A lone phenylalanine sits on a helix of our target, its flat, oily ring surrounded by an arginine, an aspartate and a valine. The target is an ANTAR domain-containing protein from Mycobacteriaceae, and the design facing it is a helical minibinder of 92 residues.

Target sequence: MTTPSRREDPSSRRMIDLATGMLMGLRGCSERDAFDDLVKAVHETGIGPAALATALVHLVGGERDGVPHQTEAALVWGHLLPARVASAAVAE

Starting binder: SLEEKFKEAEREFIKELEKVSKKEKLTKKEVRELIRQFRNAFSVYKKIVKTGSEEEIKEKKQNLKEELYLIVKPFESKDLDKLYDKYVELLN

The predicted pose of the binder on its target:
Amino acid sequence: MTTPSRREDPSSRRMIDLATGMLMGLRGCSERDAFDDLVKAVHETGIGPAALATALVHLVGGERDGVPHQTEAALVWGHLLPARVASAAVAE
Amino acid sequence: SLEEKFKEAEREFIKELEKVSKKEKLTKKEVRELIRQFRNAFSVYKKIVKTGSEEEIKEKKQNLKEELYLIVKPFESKDLDKLYDKYVELLN
């Protein structure tokens, strides 16, 4: 018997999990440390978890336009990004 | 009534959480914090449904569910996920 454990909004949980995985890769840390980083950012910014996670996912994906909170995500995690994502200001 | 539903749900949640806590080896501190967080969520939910537009209430309910998800996710426990899913339905 499989109980779906995350039922409220699949895209919300999906974005939180995806952001955690991205932070694992960006920081080279455990899933728990990446998750704690996301939680800290949620509490510091006051932005809802799925919204902030989505902003990070778009930031990592190189999307320049138009999700809410992209500036806040960049302030929190911009220093972790590869130069290609930050390339608007500095050439690779 | 909503108040009676939450009181019964809380009582059952505590009972089931104590069983899960033995299986997952949760500390007493962790158990008390989980109980406190779910009790607080029910209280916050009651305030949310009394105020705002339907869209504001929907967004705040979603954020509340997401905050509870952040609290249970680190335990990586199928039994705790099942408790979360069961009791978060009352926040719809």

Every structure and outcome here is a computed estimate, and nothing has been measured. Each mutant is made from, and compared with, the parent sequence, meaning the best design so far. Mutations are always in the binder.

After Q62E, is the binder expected to hold the target more or less avidly?

Result: Less avidly, the prediction suggests. The mutation turns a neutral amide on helix 3 into an acid of similar size. Neither the starting binder nor the mutant can be placed reliably on the target, so there are no contacts to explain the decline.

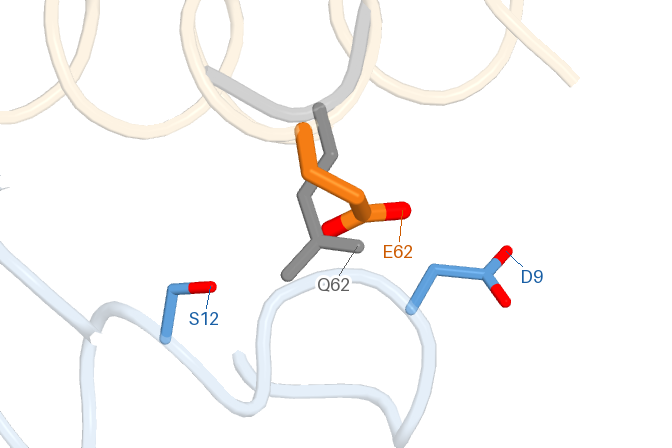
Q62E, with the old side chain in gray, the new one in orange, and target residues D9 and S12 in blue. In every panel, a dashed line is a polar contact in that particular model; some don't hold up in repeat predictions, and the text doesn't count them.

Does K65Y/Y69F undermine the parent sequence?

Result: Yes, it is predicted to. On helix 3, a lysine becomes aromatic and a tyrosine loses its hydroxyl. The binder's placement stays uncertain, and the two effects cannot be separated.

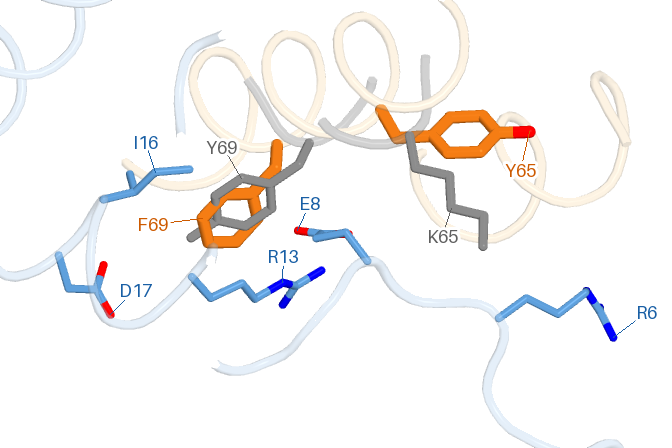
K65Y/Y69F, with target residues R6, E8, R13, I16 and D17.

Plainly, does E66V help or harm?

Result: It harms predicted binding. Trading an acid on helix 3 for a small, branched hydrophobic side chain yields no dependable arrangement, so the reason is unclear.

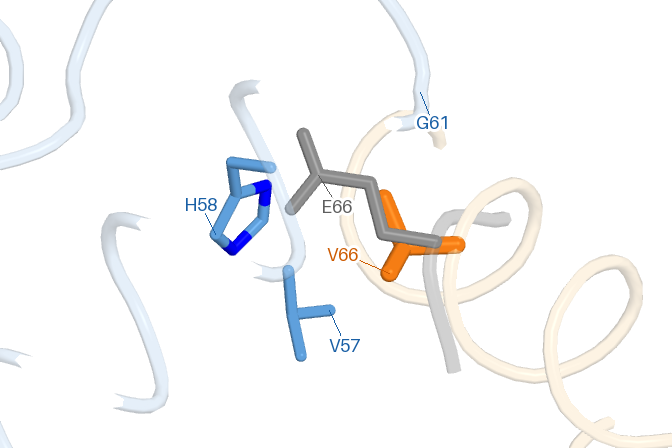
E66V, with the old binder overlaid on the new pose, and target residues V57, H58 and G61.

If K82H were adopted, would it be worth keeping?

Result: Not especially; predicted binding barely changes. The histidine, on helix 4, finds no consistent partner on the target, and the parent sequence keeps its lysine.

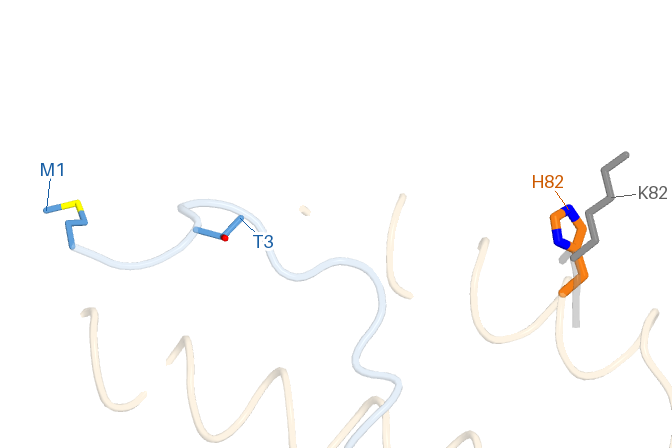
K82H, with target residues M1 and T3.

What should we expect of E66V/D85H for complex formation?

Result: Complex formation is predicted to be disfavored. This mutant removes acids from helices 3 and 4. Like E66V alone, it has no clear docking position to interpret.

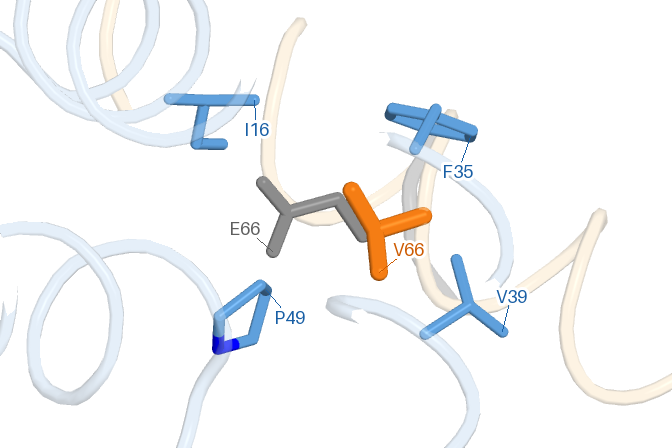
E66V, with the old binder overlaid on the new pose, and target residues I16, F35, V39 and P49.

What does L70F/D81E do to predicted affinity?

Result: It lowers it, by this calculation. Helix 3 gains a bulky ring and an acid on helix 4 grows by one carbon, but where either would meet the target remains unresolved.

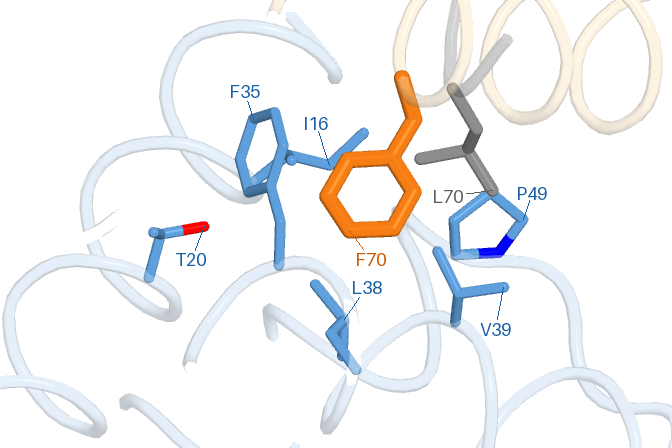
L70F, with target residues including I16, F35, V39 and P49.

After Q62E/Y69F/P74F/D85E, is modelled binding more or less avid?

Result: Less avid, the prediction says. Two earlier helix 3 mutations return, joined by a longer acid on helix 4 and a phenylalanine in place of a rigid loop proline. The complex is too uncertain to pin the loss on any of them.

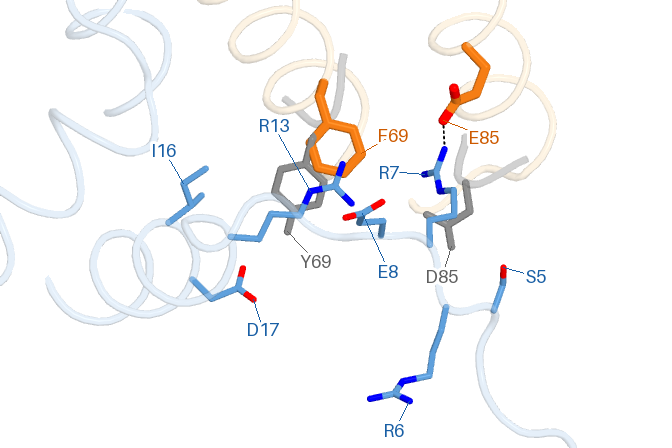
Y69F and D85E, with target residues including R7, R13, I16 and D17.

Does K65N/P74F/D81Y/Y84E set the parent sequence back?

Result: Yes, predicted binding suffers. Helix 3 loses a positive charge, the loop loses its proline, and helix 4 has its aromatic and acidic groups rearranged. No trustworthy contacts emerge, and the starting binder remains the parent sequence.

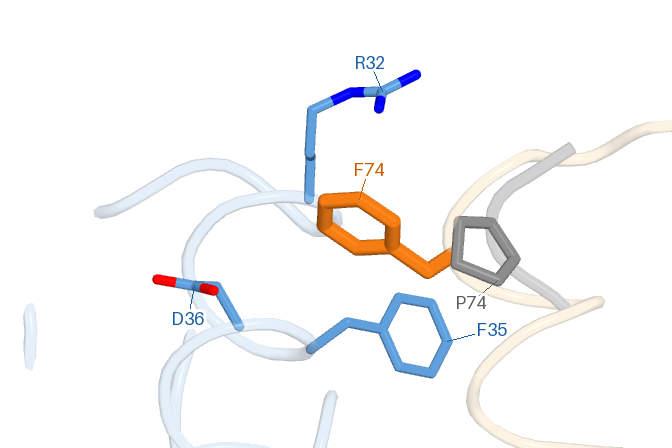
P74F, with target residues R32, F35 and D36.

Put simply, does I14A/E18H/E67Y/V88E help or harm?

Result: It helps predicted binding greatly, and the binder now takes up a well-defined position. On helix 1, the small A14 rests against target H43, while H18 hydrogen-bonds to target D36 and lies against V39 and K40. On helix 3, Y67 meets target P49. The binder's E88, on helix 4, only grazes target R7 and E8.

Plausibly, histidine offers a hydrogen-bond donor where glutamate would repel the target's aspartate, alanine lets the helices approach, and tyrosine gives the proline an aromatic face to lean on. No single mutation can take the credit. All four enter the new parent sequence.

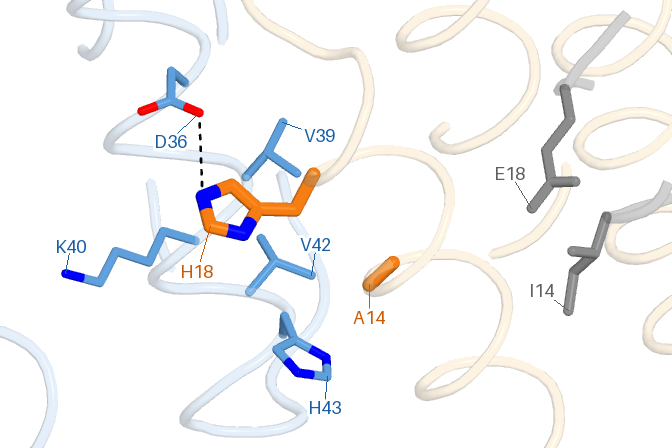
E18H and I14A, with the old binder overlaid on the new pose, and target residues D36, V39, K40, V42 and H43.

Would S21H/E24Q/E66T/L70F be worth keeping?

Result: No, predicted binding declines sharply, and the defined placement is lost. In the parent sequence, loop residue S21 touches target F35 and hydrogen-bonds to D36, while the binder's E24 brushes target R32. On helix 3, E66 hydrogen-bonds to the backbone of target A50, and L70 nestles among target I16, F35 and P49. Larger rings may crowd positions 21 and 70, and threonine may be too short to reach that backbone.

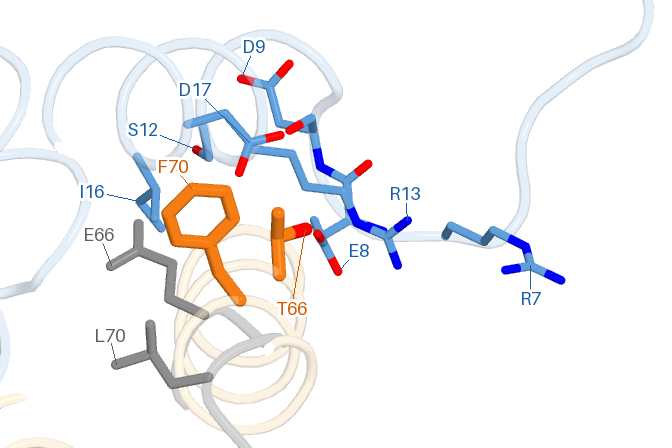
L70F and E66T, with the mutant overlaid on the earlier pose, and target residues including D9, S12, R13 and I16.

How should L17Y/S21D/Q62E/N92M affect complex formation?

Result: It is predicted to be strongly disfavored, with no reliable arrangement left. Before mutation, L17 on helix 1 covers target F35 and V39, S21 bonds to target D36, and Q62 bonds to target S12. The terminal N92 merely skims target R7. An aspartate facing target D36 probably brings repulsion, and tyrosine may overfill the leucine's space, though neither is tested alone.

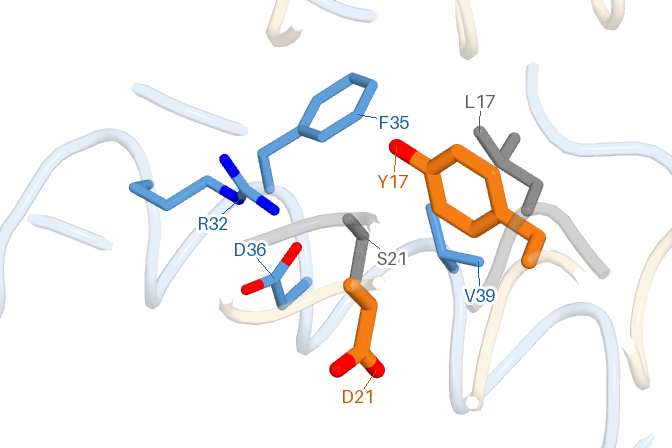
S21D and L17Y, with target residues R32, F35, D36 and V39.

What does F75Y/S77H do to computed affinity?

Result: It raises the predicted affinity. Both positions lie in the loop after helix 3. The binder's F75 lightly touches target R32, and Y75 extends that touch to target F35, whereas H77, like the serine it replaces, has no lasting contact. Elsewhere, binder E66 gains contact with target S12. These modest changes do not fully explain the gain, which may reflect a better-seated loop. Both mutations are carried forward.

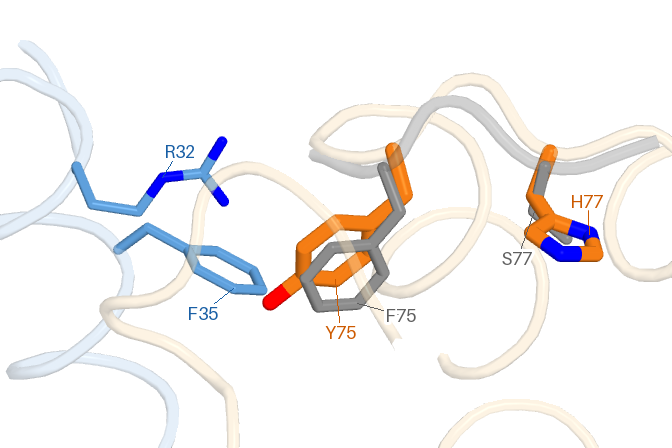
F75Y/S77H, with target residues R32 and F35.

After R11E/H18K, should we expect more or less avid binding?

Result: Far less avid, according to the prediction. Position 11 on helix 1 just brushes target H43 with either charge. The clearer change is at 18: lysine keeps target K40 and reaches H43, but gives up the D36 hydrogen bond and the V39 contact. A new contact between binder Y84 and target R7 does not compensate. A positive charge, it seems, is no substitute for histidine's compact ring.

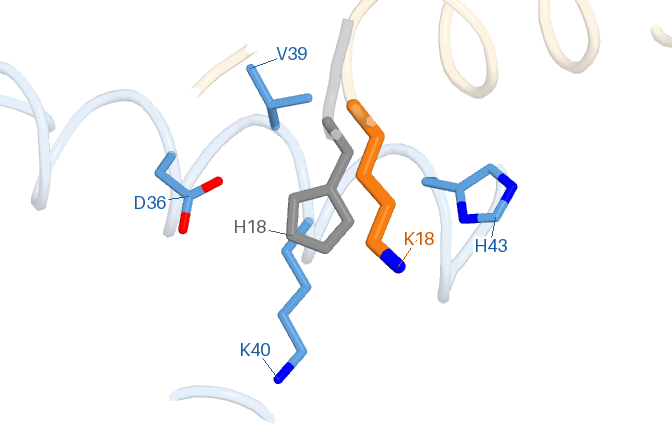
H18K, with target residues D36, V39, K40 and H43.

Does H18R/L70V undermine what the parent sequence does well?

Result: Yes, severely, in the prediction. Arginine at 18 keeps none of histidine's contacts, and the binder shifts. The shorter V70 touches target I16, F35, L38 and V39 but leaves P49. Helix 3 picks up other contacts, while on helix 1, A14 and K15 lose target H43 and L17 loses target F35. Gains along one helix apparently cannot repay loosening the other.

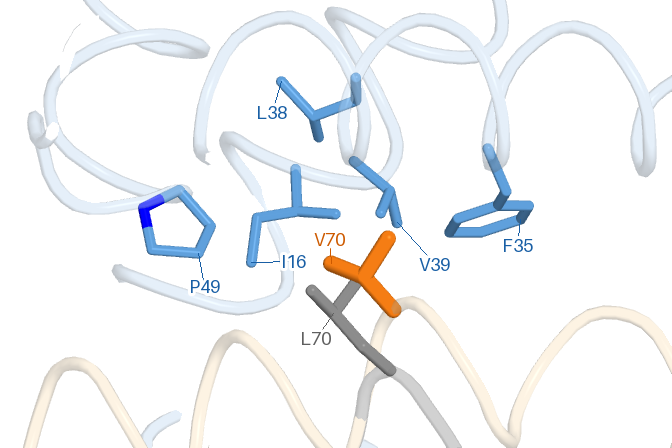
L70V, with target residues I16, F35, L38, V39 and P49.

In plain terms, does Y67F/E88D help or harm?

Result: It harms predicted binding badly, conservative as both mutations are. F67 still meets target P49 and adds V42, and the shortened acid at 88 trades a faint contact with target R13 for one with R6. Elsewhere, binder H18 loses target V39 and binder E66 loses target S12. That suggests subtle reseating, but the contacts do not account for so large a drop.

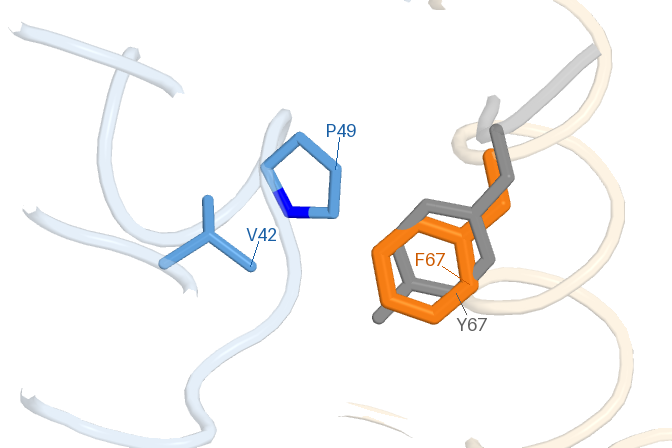
Y67F, with target residues V42 and P49.

If N63L were adopted, would it earn its place?

Result: Yes, predicted binding improves. The asparagine on helix 3 has no regular partner, whereas leucine just reaches target G48 and P49. A nonpolar side chain probably suits this glycine and proline corner better than an amide, even though binder L70 loses contact with target F35. N63L joins the parent sequence.

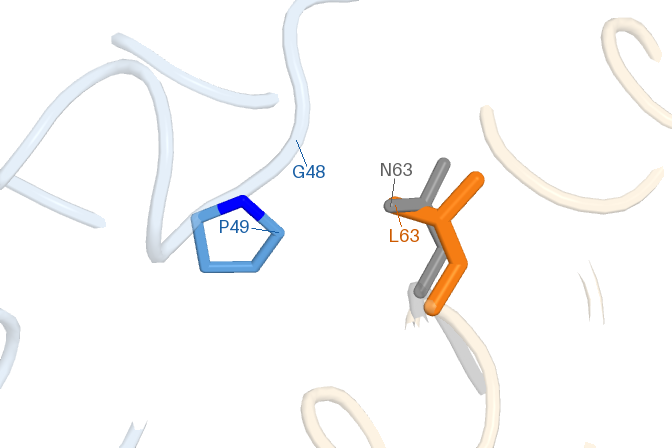
N63L, with target residues G48 and P49.

What is the forecast for complex formation with S21A/Q62E/Y69F/E89K?

Result: It is predicted to be heavily disfavored. A21 stays against target F35 and D36 but loses V39 and the hydrogen bond to D36. Likewise, F69 stays against target R13 and I16 but has no hydroxyl to offer D17. E62 loses glutamine's bonds to target D9 and S12, and position 89 on helix 4 stays out of contact. Binder L70 regains target F35, while binder H18 loses target V39. Much of the packing survives, so the missing hydrogen bonds, taken together, are the likely cost.

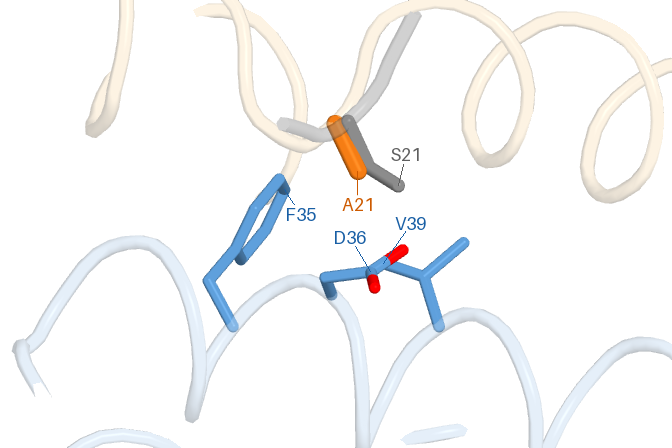
S21A, with target residues F35, D36 and V39.

What does A14S/S21G/K22R/Y69R do to expected affinity?

Result: It lowers the computed affinity steeply, and the binder no longer settles in a definite place. All four original residues touch the target: A14 at its H43, S21 and the neighboring loop residue K22 at its D36, and Y69 along its R13, I16 and D17. Glycine removes a bonding hydroxyl and may slacken the loop, while arginine at 69 could repel target R13. Their shares of the loss are unknown.

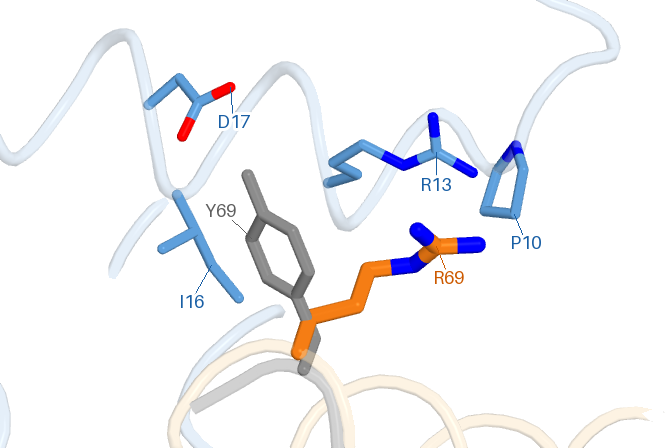
Y69R, with target residues P10, R13, I16 and D17.

After Q62L/K65N, is the binder predicted to bind more or less avidly?

Result: Apparently neither; modelled binding looks unchanged. L62 replaces hydrogen bonds to target D9 and S12 with simple packing against D9, and N65 drops lysine's glancing contact with that same aspartate. Those bonds therefore seem dispensable, at least in this pairing. The parent sequence stays as it is.

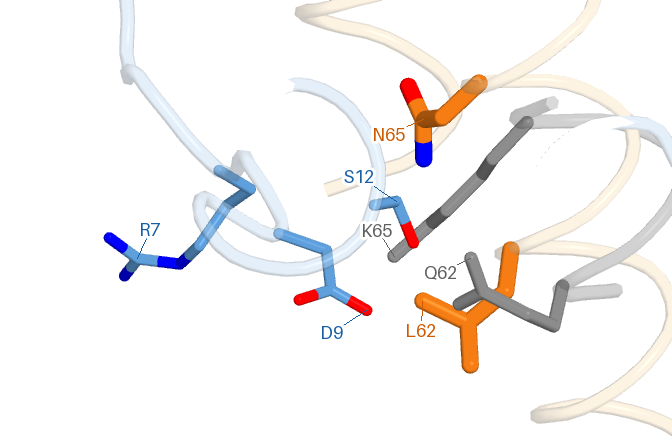
Q62L/K65N, with target residues R7, D9 and S12.

The best design overall carries I14A/E18H/N63L/E67Y/F75Y/S77H/V88E. It is predicted to bind far better than the starting binder, with a confidently modelled interface.

Final binder: SLEEKFKEAEREFAKELHKVSKKEKLTKKEVRELIRQFRNAFSVYKKIVKTGSEEEIKEKKQLLKEYLYLIVKPYEHKDLDKLYDKYEELLN

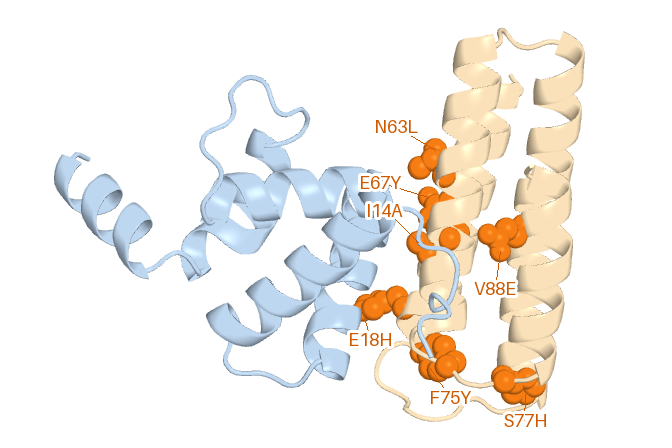
The whole final complex, with the target in pale blue, the binder in pale orange, and side chains that differ from the start as orange spheres.

So what does this target want? Along its helix bearing F35, the predictions favor a close fit from the binder's first helix and the following loop: a small A14 against target H43, a hydrophobic L17 over target F35 and V39, and compact H18 and S21 side chains that both hydrogen-bond to target D36. Nearby, target R32 is held by a salt bridge from binder E24 and by the backbones of binder K23 and P74.

Around target P49, the predictions favor nonpolar and aromatic cover from binder L63, Y67 and L70, with E66 reaching the backbone of target A50. Only the leucine at 63 has its benefit shown in isolation. Target D17 takes a hydrogen bond from binder Y69 and a salt bridge from K73, while target R13 bonds to binder Y84.

The things to avoid are inferred mostly from combined mutations. The predictions disfavor long, basic side chains at binder position 18, an acid at 21 or 62, extra bulk at 17 or 21, a shorter side chain at 66, and resizing the leucine at 70. They favor keeping the hydroxyls of S21, Y67 and Y69, even where a plainer side chain would still touch the target.